Q: The target is a ubiquinone-binding protein from Legionellales.

Target sequence: MPRIYKELTVSYTPTQMYELVNDIEHYPHFLPWCVSSRVIDRTPNSVSASLSFAKGGMQKSFSTKNLLVPPNTIEMTLLEGPFKHLRGIWSFHDISTGECRVVLDLEFEFANRILSTMFGPIFQTIAQAMVGSFCDHAKKVYA

Starting minibinder: DEEEEEEEEEEEEEAVRLAKEFMRRYYKLMDKLEAKGNPELRPEAKRIANNLFDLLEKGKPEDRKPILIEALEELQELARKANQ

Predicted complex (target, then binder):
């Protein structure tokens, strides 16, 4: 089962990074792979959202229910999409005043080998770059 | 049961080959459409691909090979239009 584990330390607070990652509707503005995003439902403790990722005009959508523990945790589980299994955890760990360790731990399996062949490399590349993309975006947002 | 498992594996390998071929032809066609300025044909190519992906996600394993063959034929027809 493919698993992505990535972490970086940034000079922003857990709240700042949590809010950036939880701002799902802004994703298409700075994630080149993200064609569109939509919040399906939102409560104080959860958000359900749909994301479309693309390469070369080919795109695929999936949706997750995200359980929120602000400002430290966003736990994503699959609602619908080309996966048998998808579960991710964003964690934002306080290190020192104004510093945060940002962690993404993502596990996924495509629903069949055909879909894995077509989308697996794309999704793997996207997931590997995810933490860096948000950290780079934080420099622009919190400058 | 062993024989059935081998047939299923062969069908899956063939479907994988067809999927790789579709991806190769799709990207080649999209590059050509960009170069030739056929803006009306790019949405059609995307629709063929997105329909294929939906059918592969929702369909039965035995339908995957026919679905891929149909999508390849549709893509070939579109490629022919792009050469006119």
């Amino acid at each position: 089962m493919p698993r992505i584990y990535k972490e970086l330390t940034v000079s922003y607070t857990p709240t700042q990074m949590y809010e950036l990652v939880n701002d799902i509707e802004h994703y298409p503005h700075f994630l080149p792979w993200c064609v569109s995003s939509r919040v399906i439902d939102r409560t104080p403790n959860s958000v359900s959202a749909s994301l479309s990722f693309a390469k070369g005009g080919m795109q695929k959508s999936f949706s997750t229910k995200n359980l929120l523990v602000p400002p430290n945790t966003i736990e994503m589980t699959l609602l619908e999409g080309p996966f048998k299994h998808l579960r991710g955890i964003w964690s934002f760990h306080d290190i020192s005043t104004g510093e945060c360790r940002v962690v993404l731990d993502l596990e996924f399996e495509f629903a069949n080998r055909i879909l894995s062949t077509m989308f697996g490399p794309i999704f793997q590349t996207i997931a590997q770059a995810m933490v860096g993309s948000f950290c780079d975006h934080a420099k622009k947002v919190y400058a | 049961d062993e024989e059935e498992e081998e047939e299923e594996e062969e069908e899956e390998e063939e479907a994988v080959r067809l999927a790789k071929e579709f991806m190769r032809r799709y990207y080649k066609l999209m590059d050509k459409l960009e170069a030739k300025g056929n803006p009306e044909l790019r949405p059609e190519a995307k629709r063929i691909a997105n329909n294929l992906f939906d059918l592969l996600e929702k369909g039965k394993p035995e339908d995957r090979k026919p679905i891929l063959i149909e999508a390849l034929e549709e893509l070939q027809e579109l490629a022919r239009k792009a050469n006119q």

A: All structures and binding effects described here are computed, not measured.

Q: The first step mutates the binder with R64I/L68G. What happens?

A: It gives a large predicted loss. On helix 3, I64 rests against target I114 instead of N112, while G68 gives up leucine's slight contact with I114. Glycine may also weaken the helix, though the two effects cannot be separated.

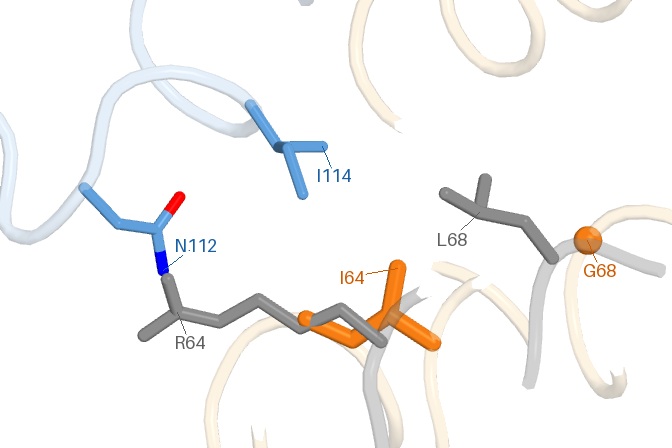
R64I/L68G beside target N112 and I114, with old side chains gray, new ones orange and target residues blue. Each close-up shows one of several predicted models, with close polar atoms joined by dashes; the description keeps to bonds found in a majority of the models.

Q: What about E57F/L68E?

A: The calculation strongly disfavors it. On helix 2, F57 lies against target G81, P82 and L115, but forfeits glutamate's salt bridge to target K60. E68 still only grazes I114, now placing a charge near a hydrophobic side chain. Either change could be costly.

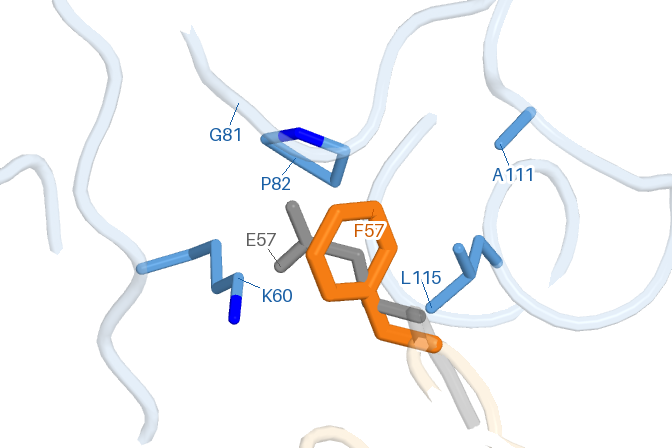
E57F with target K60, G81, P82, A111 and L115.

Q: And V16Q/K20R/Y27F, all on helix 1?

A: Predicted binding is essentially unchanged, so the starting design remains the baseline. Q16 keeps valine's packing against target R113 and I114 and adds hydrogen bonds to R113 and T117. R20 still meets T117, and F27 retains M58 while reaching K55. The salt bridge to R113 passes from binder E13 to E9.

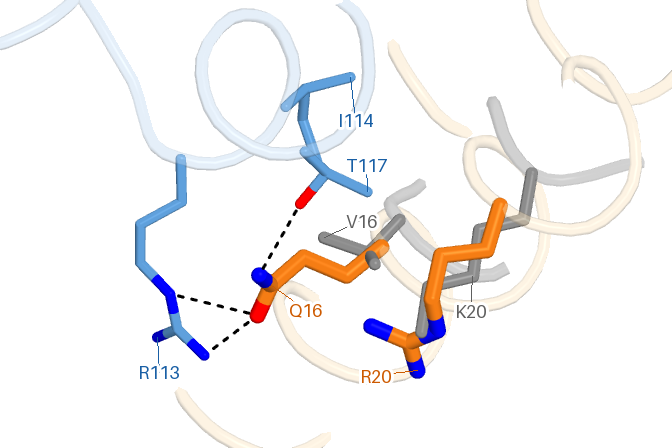
V16Q/K20R near target R113, I114 and T117.

Q: How does Y26R/R64Y fare?

A: It is computed to be about neutral and is not kept. R26 hydrogen-bonds to the target backbone at G57 instead of G56, and both it and binder Y27 lose contact with M58. Y64 adds a hydrogen bond to target N112 and packing against I114, so the changes may offset each other.

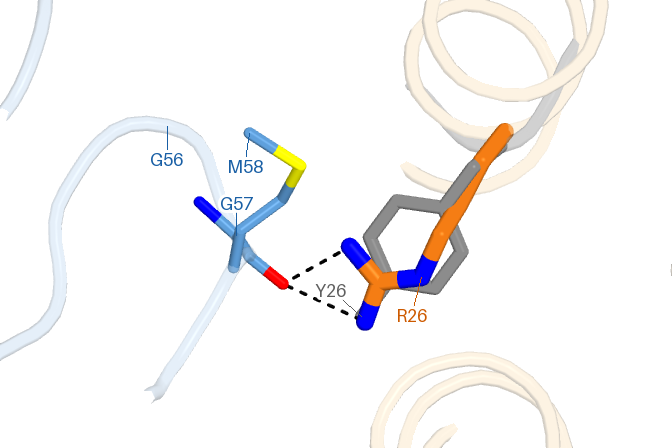
Y26R alongside target G56, G57 and M58.

Q: What does E12R/E13D/V16S do?

A: A large loss is predicted. R12 brings a positive charge close to target R113, the shorter D13 loses the salt bridge to it, and S16 only brushes the R113 and I114 that valine covered. Repulsion and thinner packing plausibly both contribute.

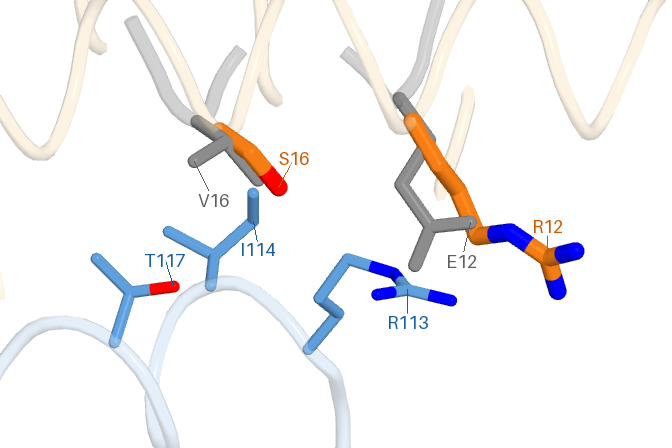
V16S and E12R with target R113, I114 and T117.

Q: Next is E12M/N50A/F53I.

A: The calculation shows no clear difference, and the baseline stands. M12 extends the packing from target R113 to I114, while A50 drops a marginal contact with Q59. I53 keeps target M58, K60 and F119 but lets go of M118, suggesting that this site tolerates a nonaromatic hydrophobic residue.

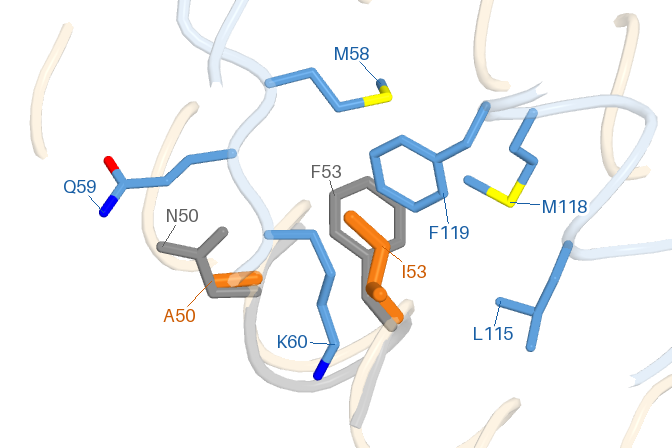
F53I/N50A among target M58, Q59, K60, L115, M118 and F119.

Q: What comes of E12Y/A49M/L56D?

A: It is computed to be highly unfavorable. Y12 gains a hydrogen bond to the target's R113 backbone and packs against I114, while M49 hardly reaches G57 and M118. D56 loses leucine's packing on I114 and its backbone hydrogen bond to N112. A charge beside this hydrophobic patch is a likely cost, and binder Y26 and Y27 also leave target M58.

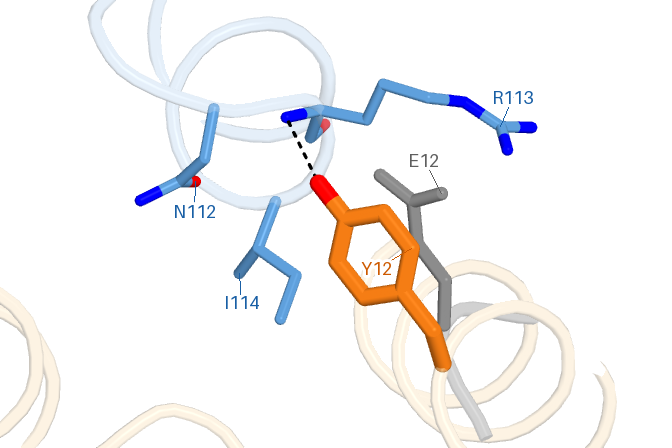
E12Y next to target N112, R113 and I114.

Q: And V16T/E57G/R64Y?

A: The predicted loss is large. T16 only skims target R113 and I114, and G57 in the binder loses both the K60 salt bridge and the P82 contact. Y64 makes the same contacts as in its earlier, neutral step, which points suspicion at the other two mutations.

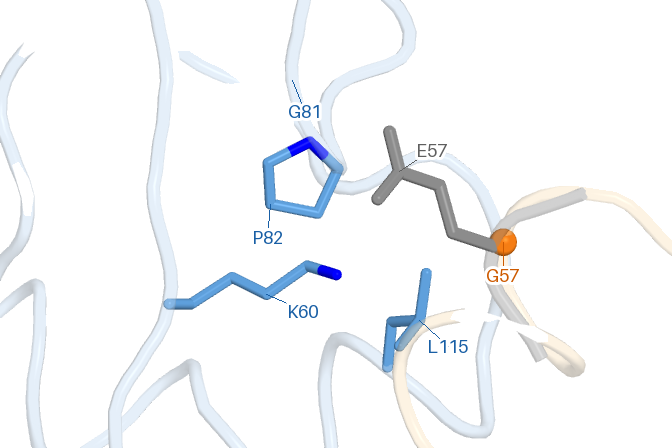
E57G with target K60, G81, P82 and L115.

Q: What is the result of E13N/R64F?

A: It brings a predicted gain and becomes the baseline. F64 keeps target N112 and adds I114, a hydrophobic partner suited to its ring. N13 replaces the salt bridge to target R113 with a hydrogen bond, while binder E12 takes over the charge pairing. Binder L56 also reaches L115. Neither mutation can take the credit alone.

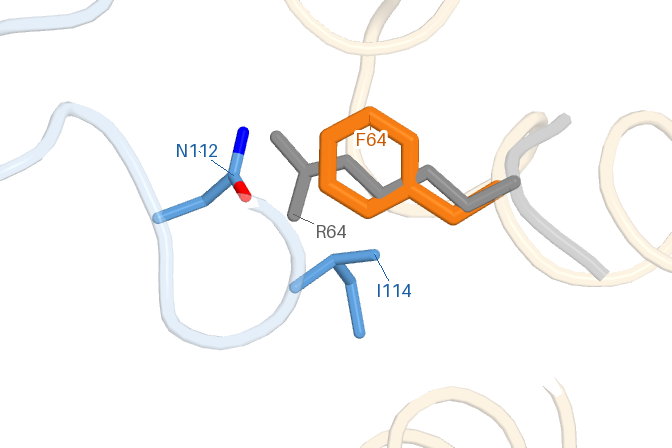
R64F beside target N112 and I114.

Q: On that baseline, what does A15I/E57Y do?

A: This pair is heavily disfavored by the calculation. I15 touches target I114, as alanine did. Y57 hydrogen-bonds to the target's G81 backbone and keeps P82, but loses the K60 salt bridge. That bridge has disappeared with phenylalanine, glycine and tyrosine, each time in a large predicted loss, so it probably matters.

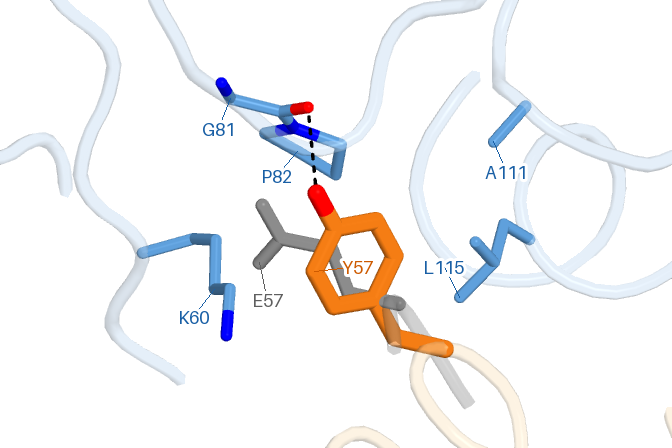
E57Y with target K60, G81, P82, A111 and L115.

Q: How about K46S/A49V/L56V, on helix 2?

A: The calculation favors it, and all three mutations join the baseline. S46 hydrogen-bonds to the backbone of target G57, which lysine scarcely touched. V49 reaches target M58, where alanine had no stable contact. V56 retains I114 and L115, though without the backbone hydrogen bond to N112. Binder A19 and F22 also add packing, suggesting a closer overall fit.

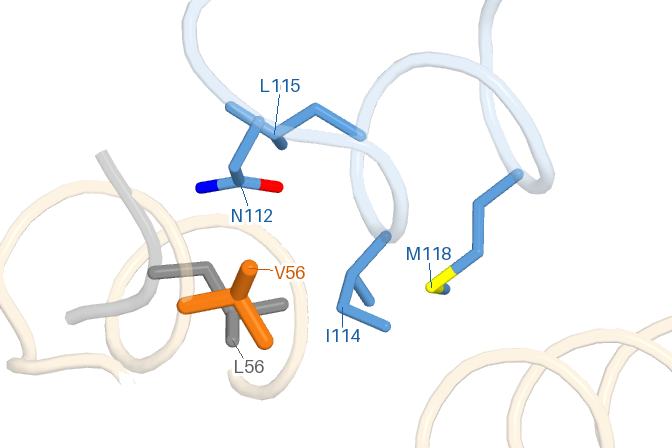
L56V near target N112, I114, L115 and M118.

Q: What follows from A15V/Y26N?

A: A predicted loss. V15 keeps alanine's contact with target I114. N26 preserves the hydrogen bond to the G56 backbone but lacks tyrosine's packing against M58. That lost packing may matter, as may extra bulk at binder position 15.

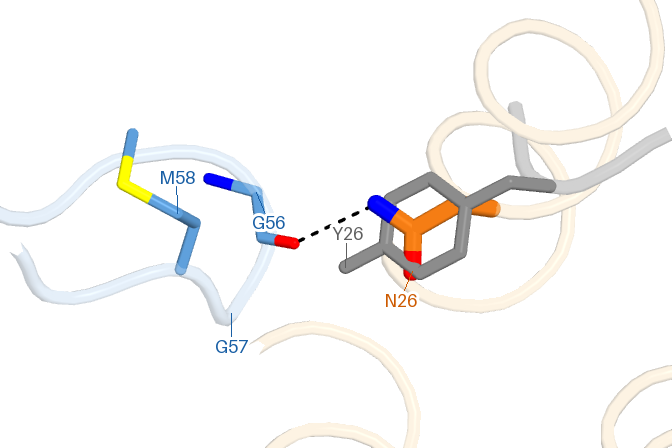
Y26N alongside target G56, G57 and M58.

Q: And V16Y/Y26L?

A: This is computed to be unfavorable. Y16 adds target T117 to valine's R113 contact, but binder E12 and K20 lose their packing on those residues, perhaps displaced by the ring. L26 keeps target M58 but cannot make tyrosine's hydrogen bond to G56. Binder N50 also loses its bond to the G57 backbone.

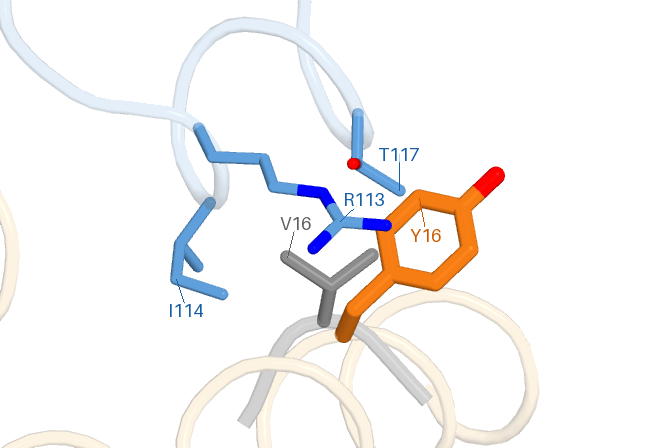
V16Y with target R113, I114 and T117.

Q: What happens with M23F/L68F?

A: The calculation gives a large loss. F23 still meets target M58 and M118, and F68 still meets I114, so their own contacts do not explain it. Binder A19, however, comes away from I114, T117 and M118, suggesting that the rigid rings hold helix 1 off the target.

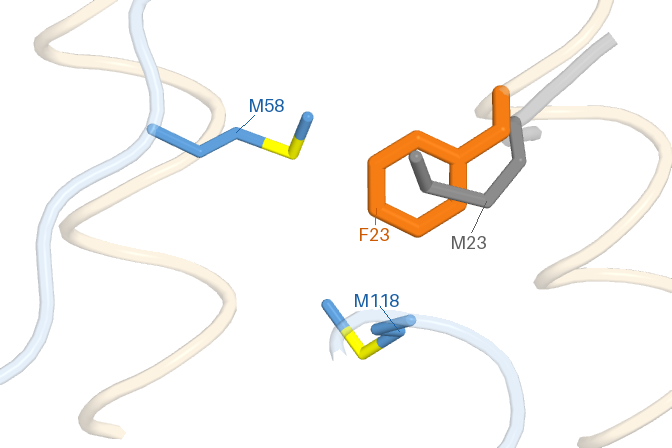
M23F beside target M58 and M118.

Q: How does E12Q/Y26V turn out?

A: It is strongly disfavored in the prediction, and no reliable bound arrangement emerges. E12 had rested against target R113, and Y26 had engaged G56 and M58. Valine cannot supply tyrosine's hydrogen bond and suits helices less well, but the new contacts are too uncertain to establish a cause.

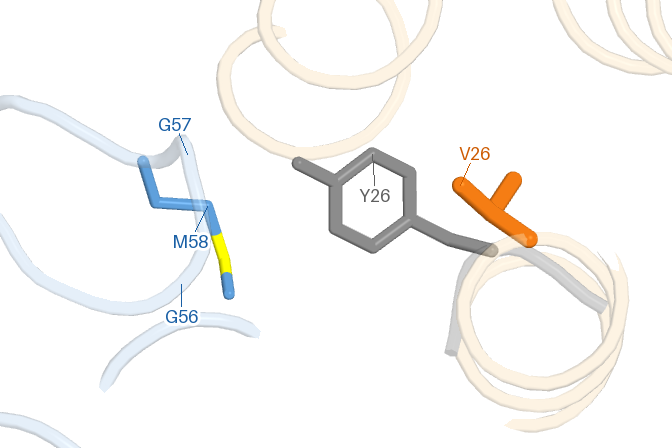
Y26V laid onto the earlier design's pose, with target G56, G57 and M58.

Q: What about E12L/F53M?

A: The pair is computed to be favorable and becomes the baseline. L12 packs against target R113, as glutamate did. M53 keeps M58, M118 and F119 and adds K60 and L115, possibly because its flexible chain follows the surface better than a ring. Binder E57 gains L115, while A19 leaves M118 and Y26 leaves M58. The two mutations' shares remain unresolved.

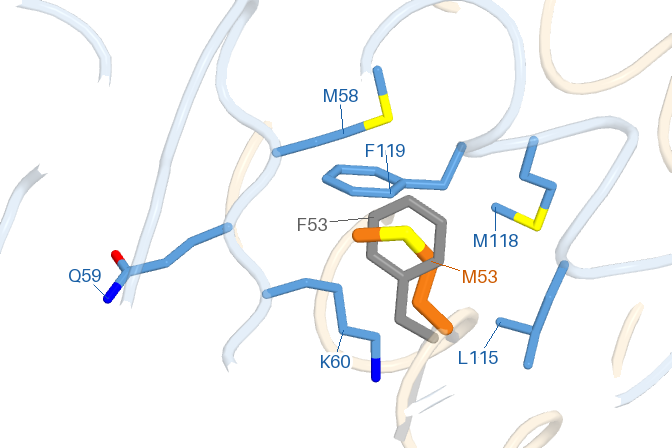
F53M among target M58, Q59, K60, L115, M118 and F119.

Q: And M23E/F64R?

A: The outcome is a predicted loss. E23 gives up methionine's packing against target M58 and M118, leaving a charge at the edge of a hydrophobic surface. R64 retains phenylalanine's partners, N112 and I114, though it is presumably a poorer match for isoleucine.

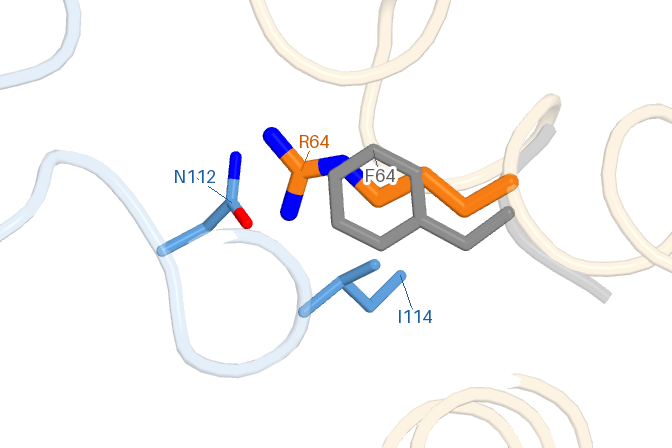
F64R next to target N112 and I114.

Q: Which design is best overall?

A: The baseline carrying E12L/E13N/K46S/A49V/F53M/L56V/R64F. It shows a large predicted gain over the start, and its interface is modelled with confidence.

Final sequence: DEEEEEEEEEELNEAVRLAKEFMRRYYKLMDKLEAKGNPELRPEASRIVNNLMDLVEKGKPEDFKPILIEALEELQELARKANQ

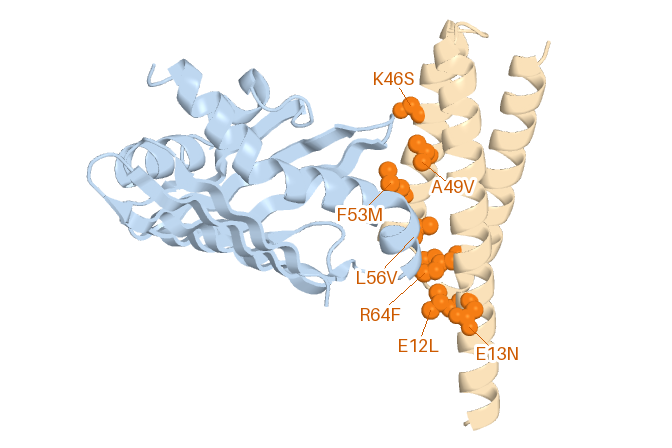
The final complex, with the target pale blue, the binder pale orange and side chains that differ from the start as orange spheres.

Q: What does this target want from a binder?

A: The predictions favor hydrophobic cover for target M58, I114, L115, M118 and F119, with polar contacts around it. Mutations always came in groups, so preferences at single positions are inferences.

On the binder, that cover comes from methionine at 23 and 53, valine at 49 and 56, phenylalanine at 64 and leucine at 68, supported by A19, F22, Y27 and L52. Position 16 suits valine, or perhaps glutamine, against target R113 and I114. Binder L12 and N13 offer R113 packing and a hydrogen bond.

At the edges, the predictions favor keeping binder D54 and E57 paired with target K60. The target's backbone at G56 and G57 is served by hydrogen bonds from binder Y26, S46 and N50.

The changes to avoid are those seen in predicted losses: replacing binder E57 or L68, putting acids at 23 or 56, or placing a positive charge at 12 beside target R113. The same caution applies to enlarging A15, to a ring at 23, to serine, threonine or tyrosine at 16, and to shorter side chains at 26.